Interviewer: A glutamate on the target lies right against the backbone of the nanobody's CDR3 loop. The target is the bacterial 30S ribosomal protein S23: MQVTSLQVEAHVPTITRFEEIEAWQSARQLTQRIYALSSQGAFARDFGLRDQMRRASVSVMSNIAEGFESRTQGLFVEFLGRAKGSAGKLRAQLYAGLDAGYIEQALFHELTQLAELCSRQIARFMQYLSNAGAERRLREEYTEYQLPDAD

The starting nanobody, numbered sequentially along its chain rather than by an antibody scheme, is: QVQLQESGGGLVQAGGSLRLSCAASGNIFSKLDFGWYRQAPGKERELVASIGEEVFINYADSVKGRFTISRDNAKNTVYLQMNSLKPEDTAVYYCAAGDSRRISIFVGSLGKYDYWGQGTQVTVSS

Co-folded model of the target and the binder:
Amino acid sequence: MQVTSLQVEAHVPTITRFEEIEAWQSARQLTQRIYALSSQGAFARDFGLRDQMRRASVSVMSNIAEGFESRTQGLFVEFLGRAKGSAGKLRAQLYAGLDAGYIEQALFHELTQLAELCSRQIARFMQYLSNAGAERRLREEYTEYQLPDAD
Amino acid sequence: QVQLQESGGGLVQAGGSLRLSCAASGNIFSKLDFGWYRQAPGKERELVASIGEEVFINYADSVKGRFTISRDNAKNTVYLQMNSLKPEDTAVYYCAAGDSRRISIFVGSLGKYDYWGQGTQVTVSS
Repeated sequence: MQVTSLQVEAHVPTITRFEEIEAWQSARQLTQRIYALSSQGAFARDFGLRDQMRRASVSVMSNIAEGFESRTQGLFVEFLGRAKGSAGKLRAQLYAGLDAGYIEQALFHELTQLAELCSRQIARFMQYLSNAGAERRLREEYTEYQLPDAD
Repeated sequence: QVQLQESGGGLVQAGGSLRLSCAASGNIFSKLDFGWYRQAPGKERELVASIGEEVFINYADSVKGRFTISRDNAKNTVYLQMNSLKPEDTAVYYCAAGDSRRISIFVGSLGKYDYWGQGTQVTVSS
């Protein structure tokens, strides 16, 4: 028996706050972790790397929020692209922290996974915004197709 | 194909604790992300907590600090430890599971999950 393709997505919700975006929540967790980590020990005294990593993590959050507050989907996508770049920058900087001995191997792995998740969430949202503008009849026939892996 | 079975609901006084369990059938437990949702009468179903791989835990603001989600891959079970319960926590609680590779865009989106349990009632008396 074939279940009808009518979707469960009751609506694409009309979100009214950037806090409702998963990527922003992941960026917030990244930022919290970077600040906690870079406030300890020798890392706290490496002002160069500390400040760079804090700035990159906050940049992910701020670019997502700024894109949300922009007036067009094109600008939103552009700011999401900048946020994705900052997530990649932070992921690269985690290697510097690891090699300097500021970050233990297990924590490095965890933070890398969170940065990669955040990056994938941003990419998925960019794809969503692009497809939403394409005006599809959407949910019924595309349940299995409309959730492509952004990777 | 995954089947989810919740247990541990019941009646409890305000300030009390309950632990919900969600047993998942099948060989693919480790490839699933899980969420606990709740639905009070007359309200929409809302996300309470979610867990993916160990580093990917999220909580609704209303339960943060009081509830803890965890998973035991050896027992194919997800838990929701609920402490300091309040009457406003009264709801039917649902376990949900979906492919860990599915990326959610919006917090609490029901479309992240393909499999749902039948729900277990939690009632918190004042």

How do the two meet?

Designer: Every structure and outcome here comes from computational prediction of the interface, not from measurement. That glutamate is target E22. The binder's CDR3 forms backbone hydrogen bonds with it and with target E20, while CDR2 rests against the helices bearing target Q29 and L117. Each step mutates the incumbent, the best design so far, and is compared with it.

Interviewer: The first step is S104T/V107S/G111V. S104 touches target E22, V107 lies against E20 and E22 with a backbone bond to E20, and G111 has no lasting contact.

Designer: It ranks far worse, and the binder has no reliable placement. With the mutations made together, none can be singled out.

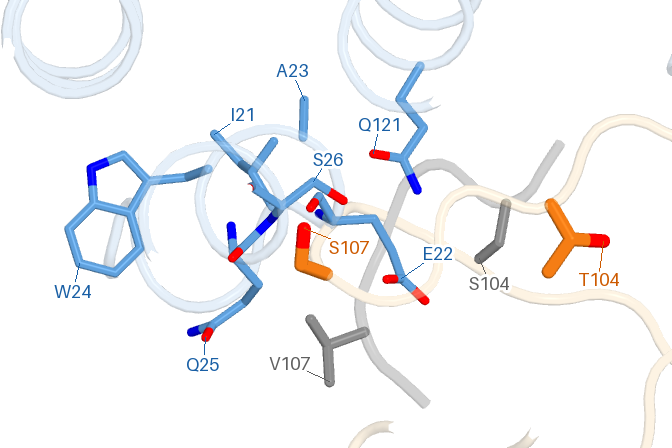
V107S and S104T are overlaid on the earlier pose near target I21, E22 and Q25, with old side chains gray, new ones orange and target residues blue. These views use one predicted model apiece and draw its polar contacts as dashes; the text goes by what most predictions agree on, which may be fewer bonds.

Interviewer: What about I105K? The isoleucine sits against target R124, F125 and Y128, and its backbone bonds to E22.

Designer: The predicted effect is strongly negative, with no dependable binding mode. A charge probably fits poorly against those aromatic rings.

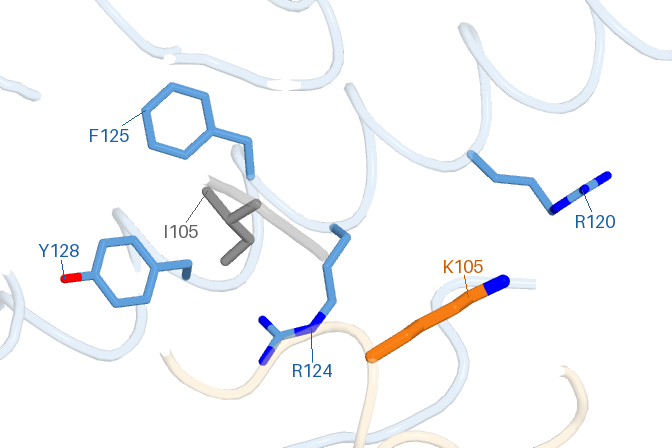
I105K is overlaid on the earlier pose beside target R124, F125 and Y128.

Interviewer: And S104Q alone, replacing the serine beside target E22?

Designer: That is expected to hurt badly, and the complex becomes uncertain. Glutamine can hydrogen-bond too, but may be too long for a spot so close to the target.

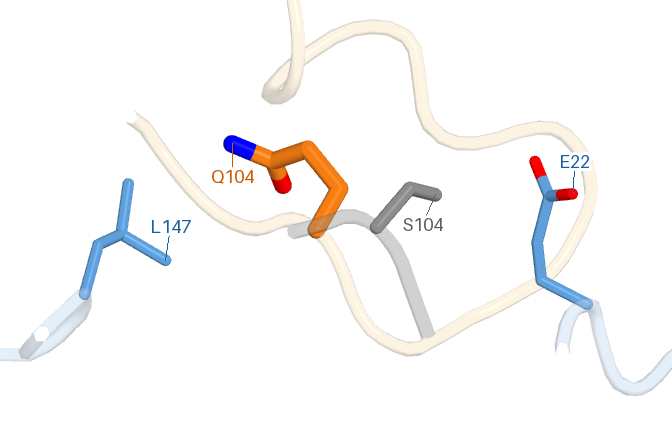
S104Q is overlaid on the earlier pose near target E22 and L147.

Interviewer: In CDR2, F56 leans on target L114 and L117. What does F56I do?

Designer: It ranks about the same, so the incumbent stays. The binder repositions, and isoleucine touches the same leucines. That contact seems to need only a nonpolar side chain, with or without a ring.

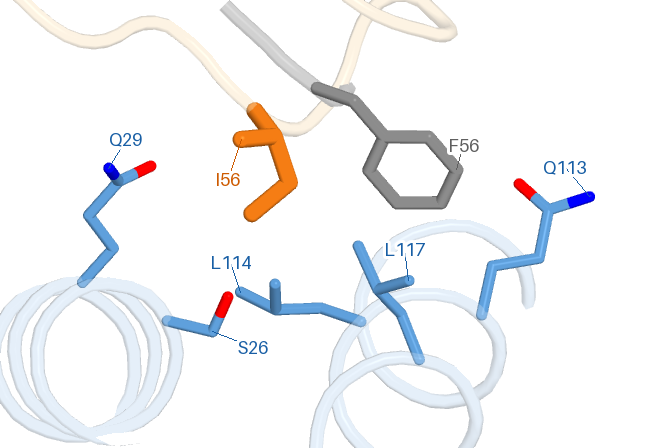
F56I is shown with target L114 and L117.

Interviewer: Next is I103S. The isoleucine lies along target R120, Q121 and R124.

Designer: It ranks much worse, without a trustworthy pose. Those polar residues have long carbon stems, which isoleucine can cover and a small serine presumably cannot.

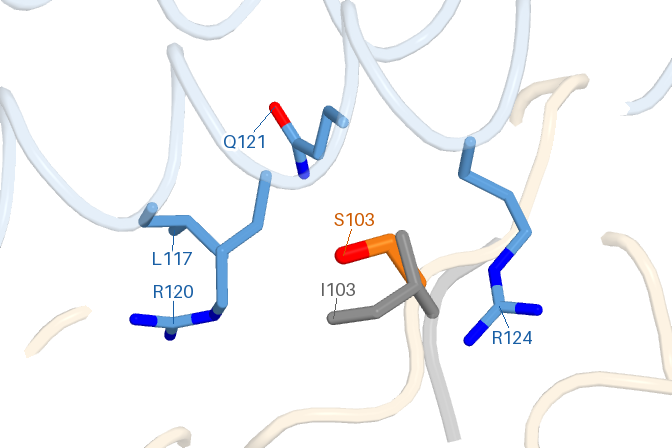
I103S is shown with target R120, Q121 and R124.

Interviewer: F106 reaches target P13, I15, F125 and Y128. How does F106I fare?

Designer: The predicted effect is neutral, and the phenylalanine stays. In an altered pose, isoleucine keeps P13 and I15 but loses the aromatic partners. Nonpolar contact with the target's loop may be enough.

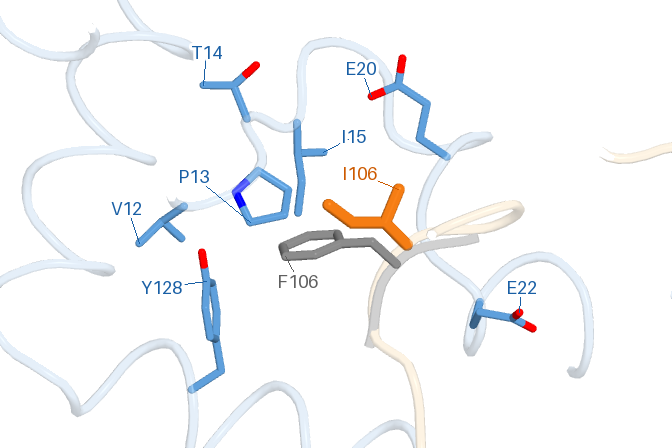
F106I is shown with target P13, I15 and Y128.

Interviewer: G108 only grazes target E22. What happens with G108S?

Designer: It is expected to hurt severely, leaving no settled placement. So faint a contact doesn't explain that. Perhaps the loop needs a backbone shape that glycine adopts most easily.

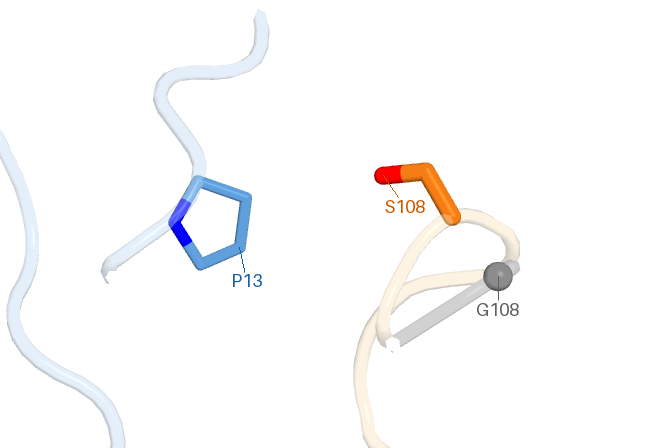
G108S is shown with target P13.

Interviewer: Now V107M, at the valine that meets target E20 and E22.

Designer: The effect is predicted to be very negative, and the docking is unreliable. A longer side chain may crowd the loop and disturb its backbone bond to E20.

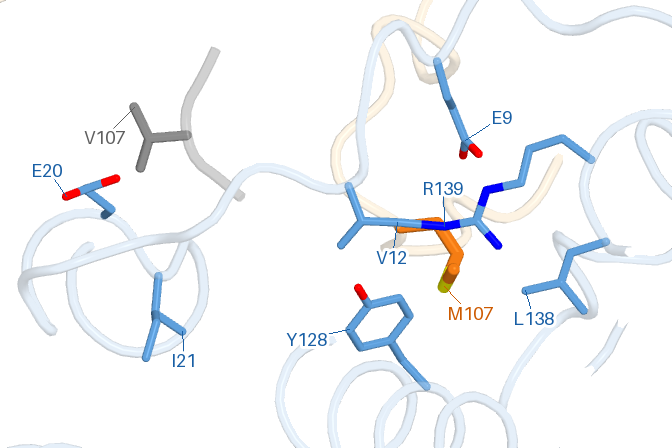
V107M is overlaid on the earlier pose near target V12, E20 and I21.

Interviewer: F106Y adds a hydroxyl to the ring among target P13, I15, F125 and Y128.

Designer: That ranks worse, and its pose is uncertain. Since isoleucine is tolerated, I infer that this nonpolar pocket dislikes the hydroxyl's polarity or extra length.

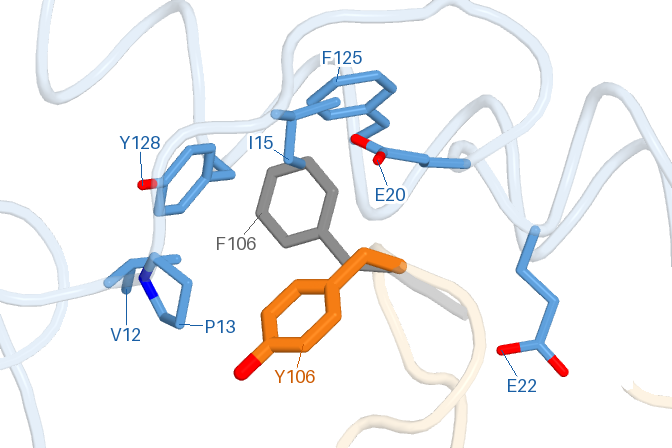
F106Y is shown with target P13, I15, F125 and Y128.

Interviewer: What of F56L/I103M/V107T? The old residues touch, respectively, the target's leucines, its R120, Q121 and R124, and its E20 and E22.

Designer: Together they rank far worse, with no credible arrangement of the complex. Each looks fairly conservative, and this step can't say which is costly.

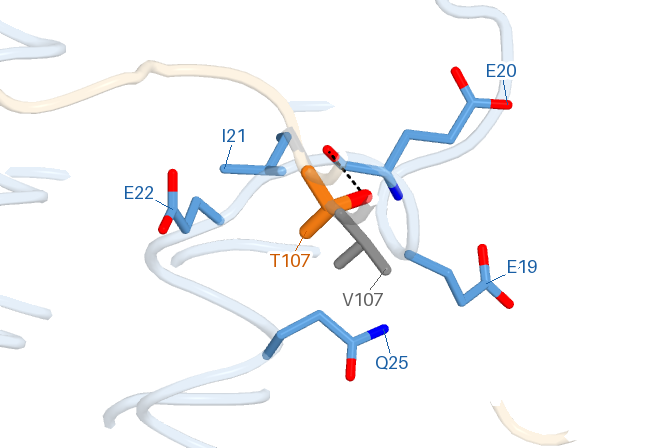
V107T is shown with target E20, I21 and E22.

Interviewer: I105E puts an acid where isoleucine meets target R124, F125 and Y128.

Designer: The predicted effect is sharply negative, and no firm pose emerges. Glutamate could in principle pair with R124, but both charges fare badly here, suggesting that nonpolar contact matters more.

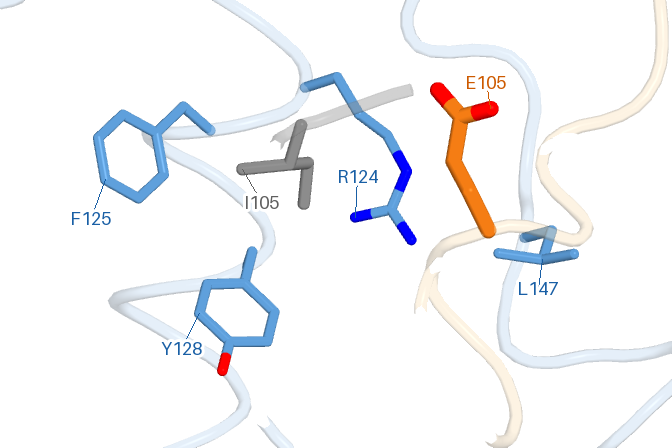
I105E is overlaid on the earlier pose beside target R124, F125 and Y128.

Interviewer: Then F56L/I103S/L110A. F56 touches the target's leucines, I103 its R120, Q121 and R124, and binder L110 nothing consistently.

Designer: This set is expected to hurt greatly, and the placement is again doubtful. I103S does as much alone, so we learn little about the others.

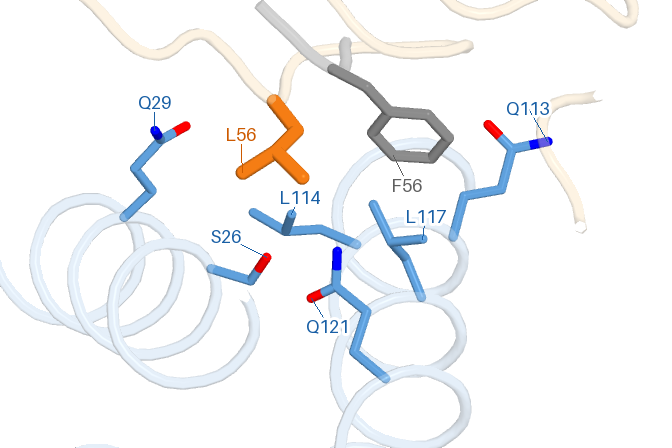
F56L is shown with target Q29, L114 and L117.

Interviewer: N58 hydrogen-bonds to target Q29. What about N58R?

Designer: It ranks better and becomes the incumbent. The binder moves, and arginine forms a salt bridge with target E22, touches Q25 and hydrogen-bonds to S26. Its reach and positive charge probably help by letting CDR2 engage the glutamate that CDR3 already holds.

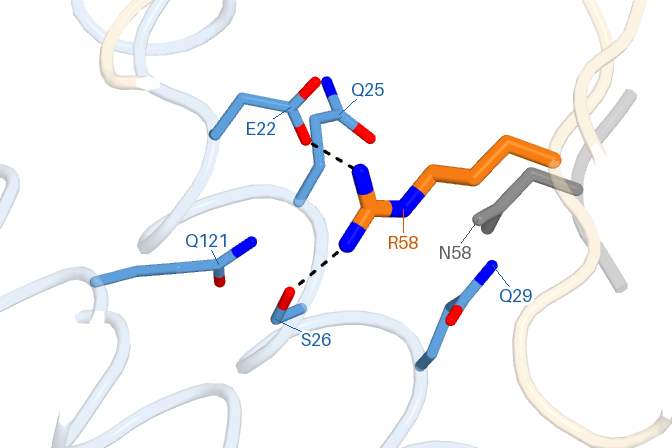
N58R is shown with target E22, Q25, S26 and Q29.

Interviewer: On that design, V107F replaces the valine against target E20 and E22.

Designer: It ranks far worse and cannot be placed with confidence. As with methionine, the likely trouble is bulk where the backbones must come close.

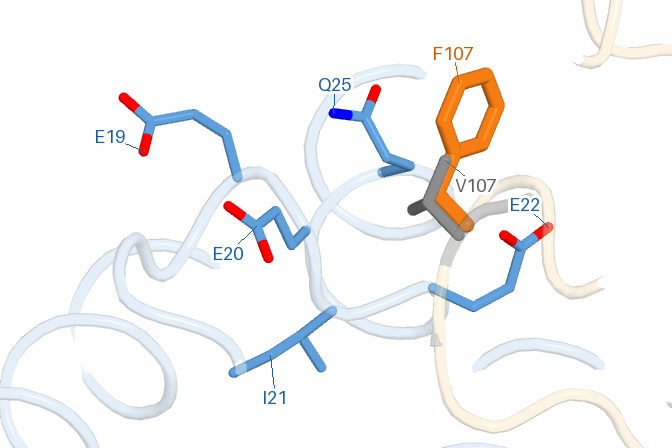
V107F is shown with target E20, I21 and E22.

Interviewer: G52 makes no regular contact with the target. What does G52I do?

Designer: The predicted effect is positive, and it is carried forward with N58R. Isoleucine touches target L117 and the pose adjusts. Binder E53 also gains a backbone hydrogen bond to target Q113 and a salt bridge with R120. The benefit may come from both covering the leucine and reseating CDR2.

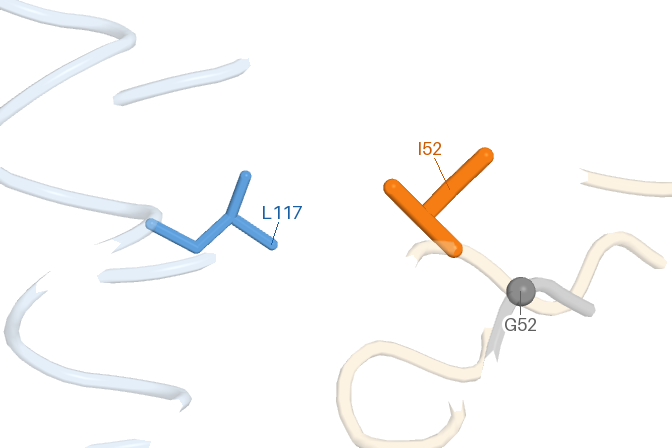
G52I is shown with target L117.

Interviewer: Next, E53W/F106L/V107Y. E53 has those links to target Q113 and R120, F106 now touches V12, I15, F125 and Y128, and V107 still meets E20 and E22.

Designer: The combination is expected to hurt heavily, and it has no convincing pose. Tryptophan cannot keep the salt bridge, and tyrosine repeats the bulk at 107. Either could contribute, but nothing is isolated.

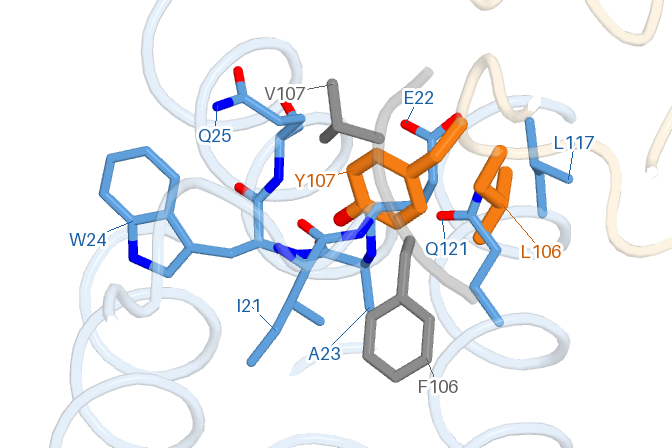
F106L and V107Y are overlaid on the earlier pose near target I21, E22 and Q25.

Interviewer: And F56Y/R58N/G111E? F56 now spans target Q25, S26, Q29, L114 and L117. R58 pairs with E22 and touches Q25, while G111 has no stable partner.

Designer: It ranks better and takes over as incumbent. Y56 hydrogen-bonds to target E22, including its backbone, and lies against E22, Q25, S26, Q29 and L117. The restored N58 and binder S104 also hydrogen-bond to E22, while E111 makes no persistent contact. This network plausibly more than replaces the salt bridge, though no single mutation can take the credit.

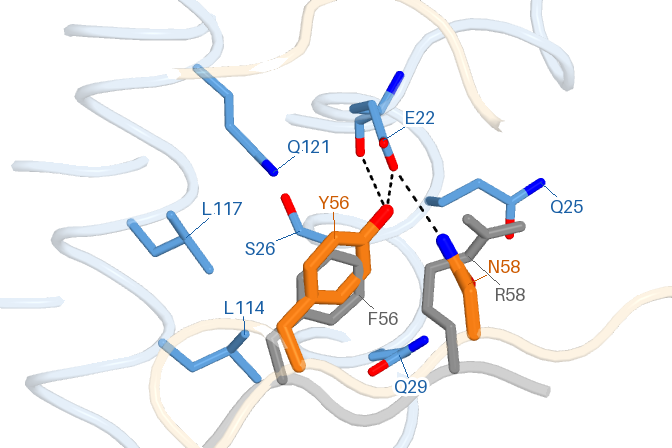
F56Y and R58N are shown with target E22, Q25, S26, Q29 and L117.

Interviewer: What about Y56V, replacing the tyrosine that bonds to target E22 and stretches across to L117?

Designer: The predicted effect is negative, so tyrosine stays. Valine touches only target S26 and L117. Binder E53 picks up contact with L117 and N58 bonds to Q29, but these apparently don't make up for the lost ring and hydroxyl. Isoleucine could match phenylalanine earlier, perhaps because neither can hydrogen-bond to E22 through its side chain.

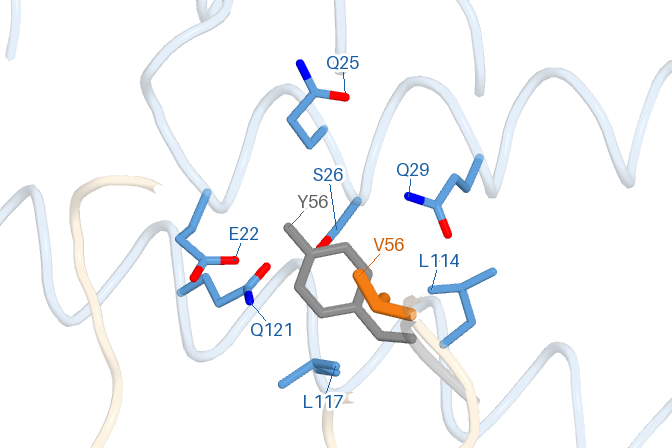
Y56V is shown with target E22, S26, Q29 and L117.

Interviewer: Which design is best overall?

Designer: The one carrying G52I/F56Y/G111E, with position 58 back to asparagine. It ranks far better than the start, and its predicted interface is confident: QVQLQESGGGLVQAGGSLRLSCAASGNIFSKLDFGWYRQAPGKERELVASIIEEVYINYADSVKGRFTISRDNAKNTVYLQMNSLKPEDTAVYYCAAGDSRRISIFVGSLEKYDYWGQGTQVTVSS

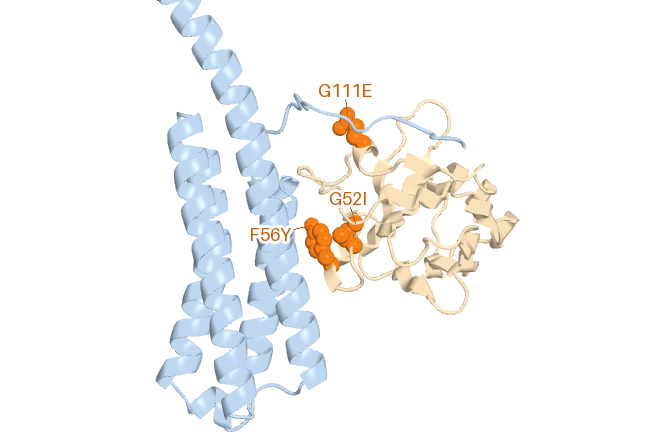
The whole final complex is shown with the target pale blue, the binder pale orange and side chains that differ from the start as orange spheres.

Interviewer: So what does this target want from a binder?

Designer: The predictions favor keeping the CDR3 stretch from 103 to 108, with its backbone bonds to target E20 and E22. That means isoleucine at 103 along the arginine stems, isoleucine at 105 against F125 and Y128, and nonpolar phenylalanine or isoleucine at 106. Around them, they favor small S104, compact V107 and glycine at 108.

In CDR2, they favor a hydrophobic residue at 52 against target L117, alongside E53 paired with R120, V55 against Q113 and L114, and the backbone of I57 bonded to Q29. Target E22 is best served by hydrogen-bond donors, with tyrosine at 56 joined by N58 and S104. Arginine at 58 is also expected to help, at least beside F56.

The changes predicted to hurt, and so to avoid, are serine at 103 or 108, a long side chain at 104, either charge at 105, tyrosine at 106, bulk at 107, and trading the tyrosine at 56 for a short nonpolar residue.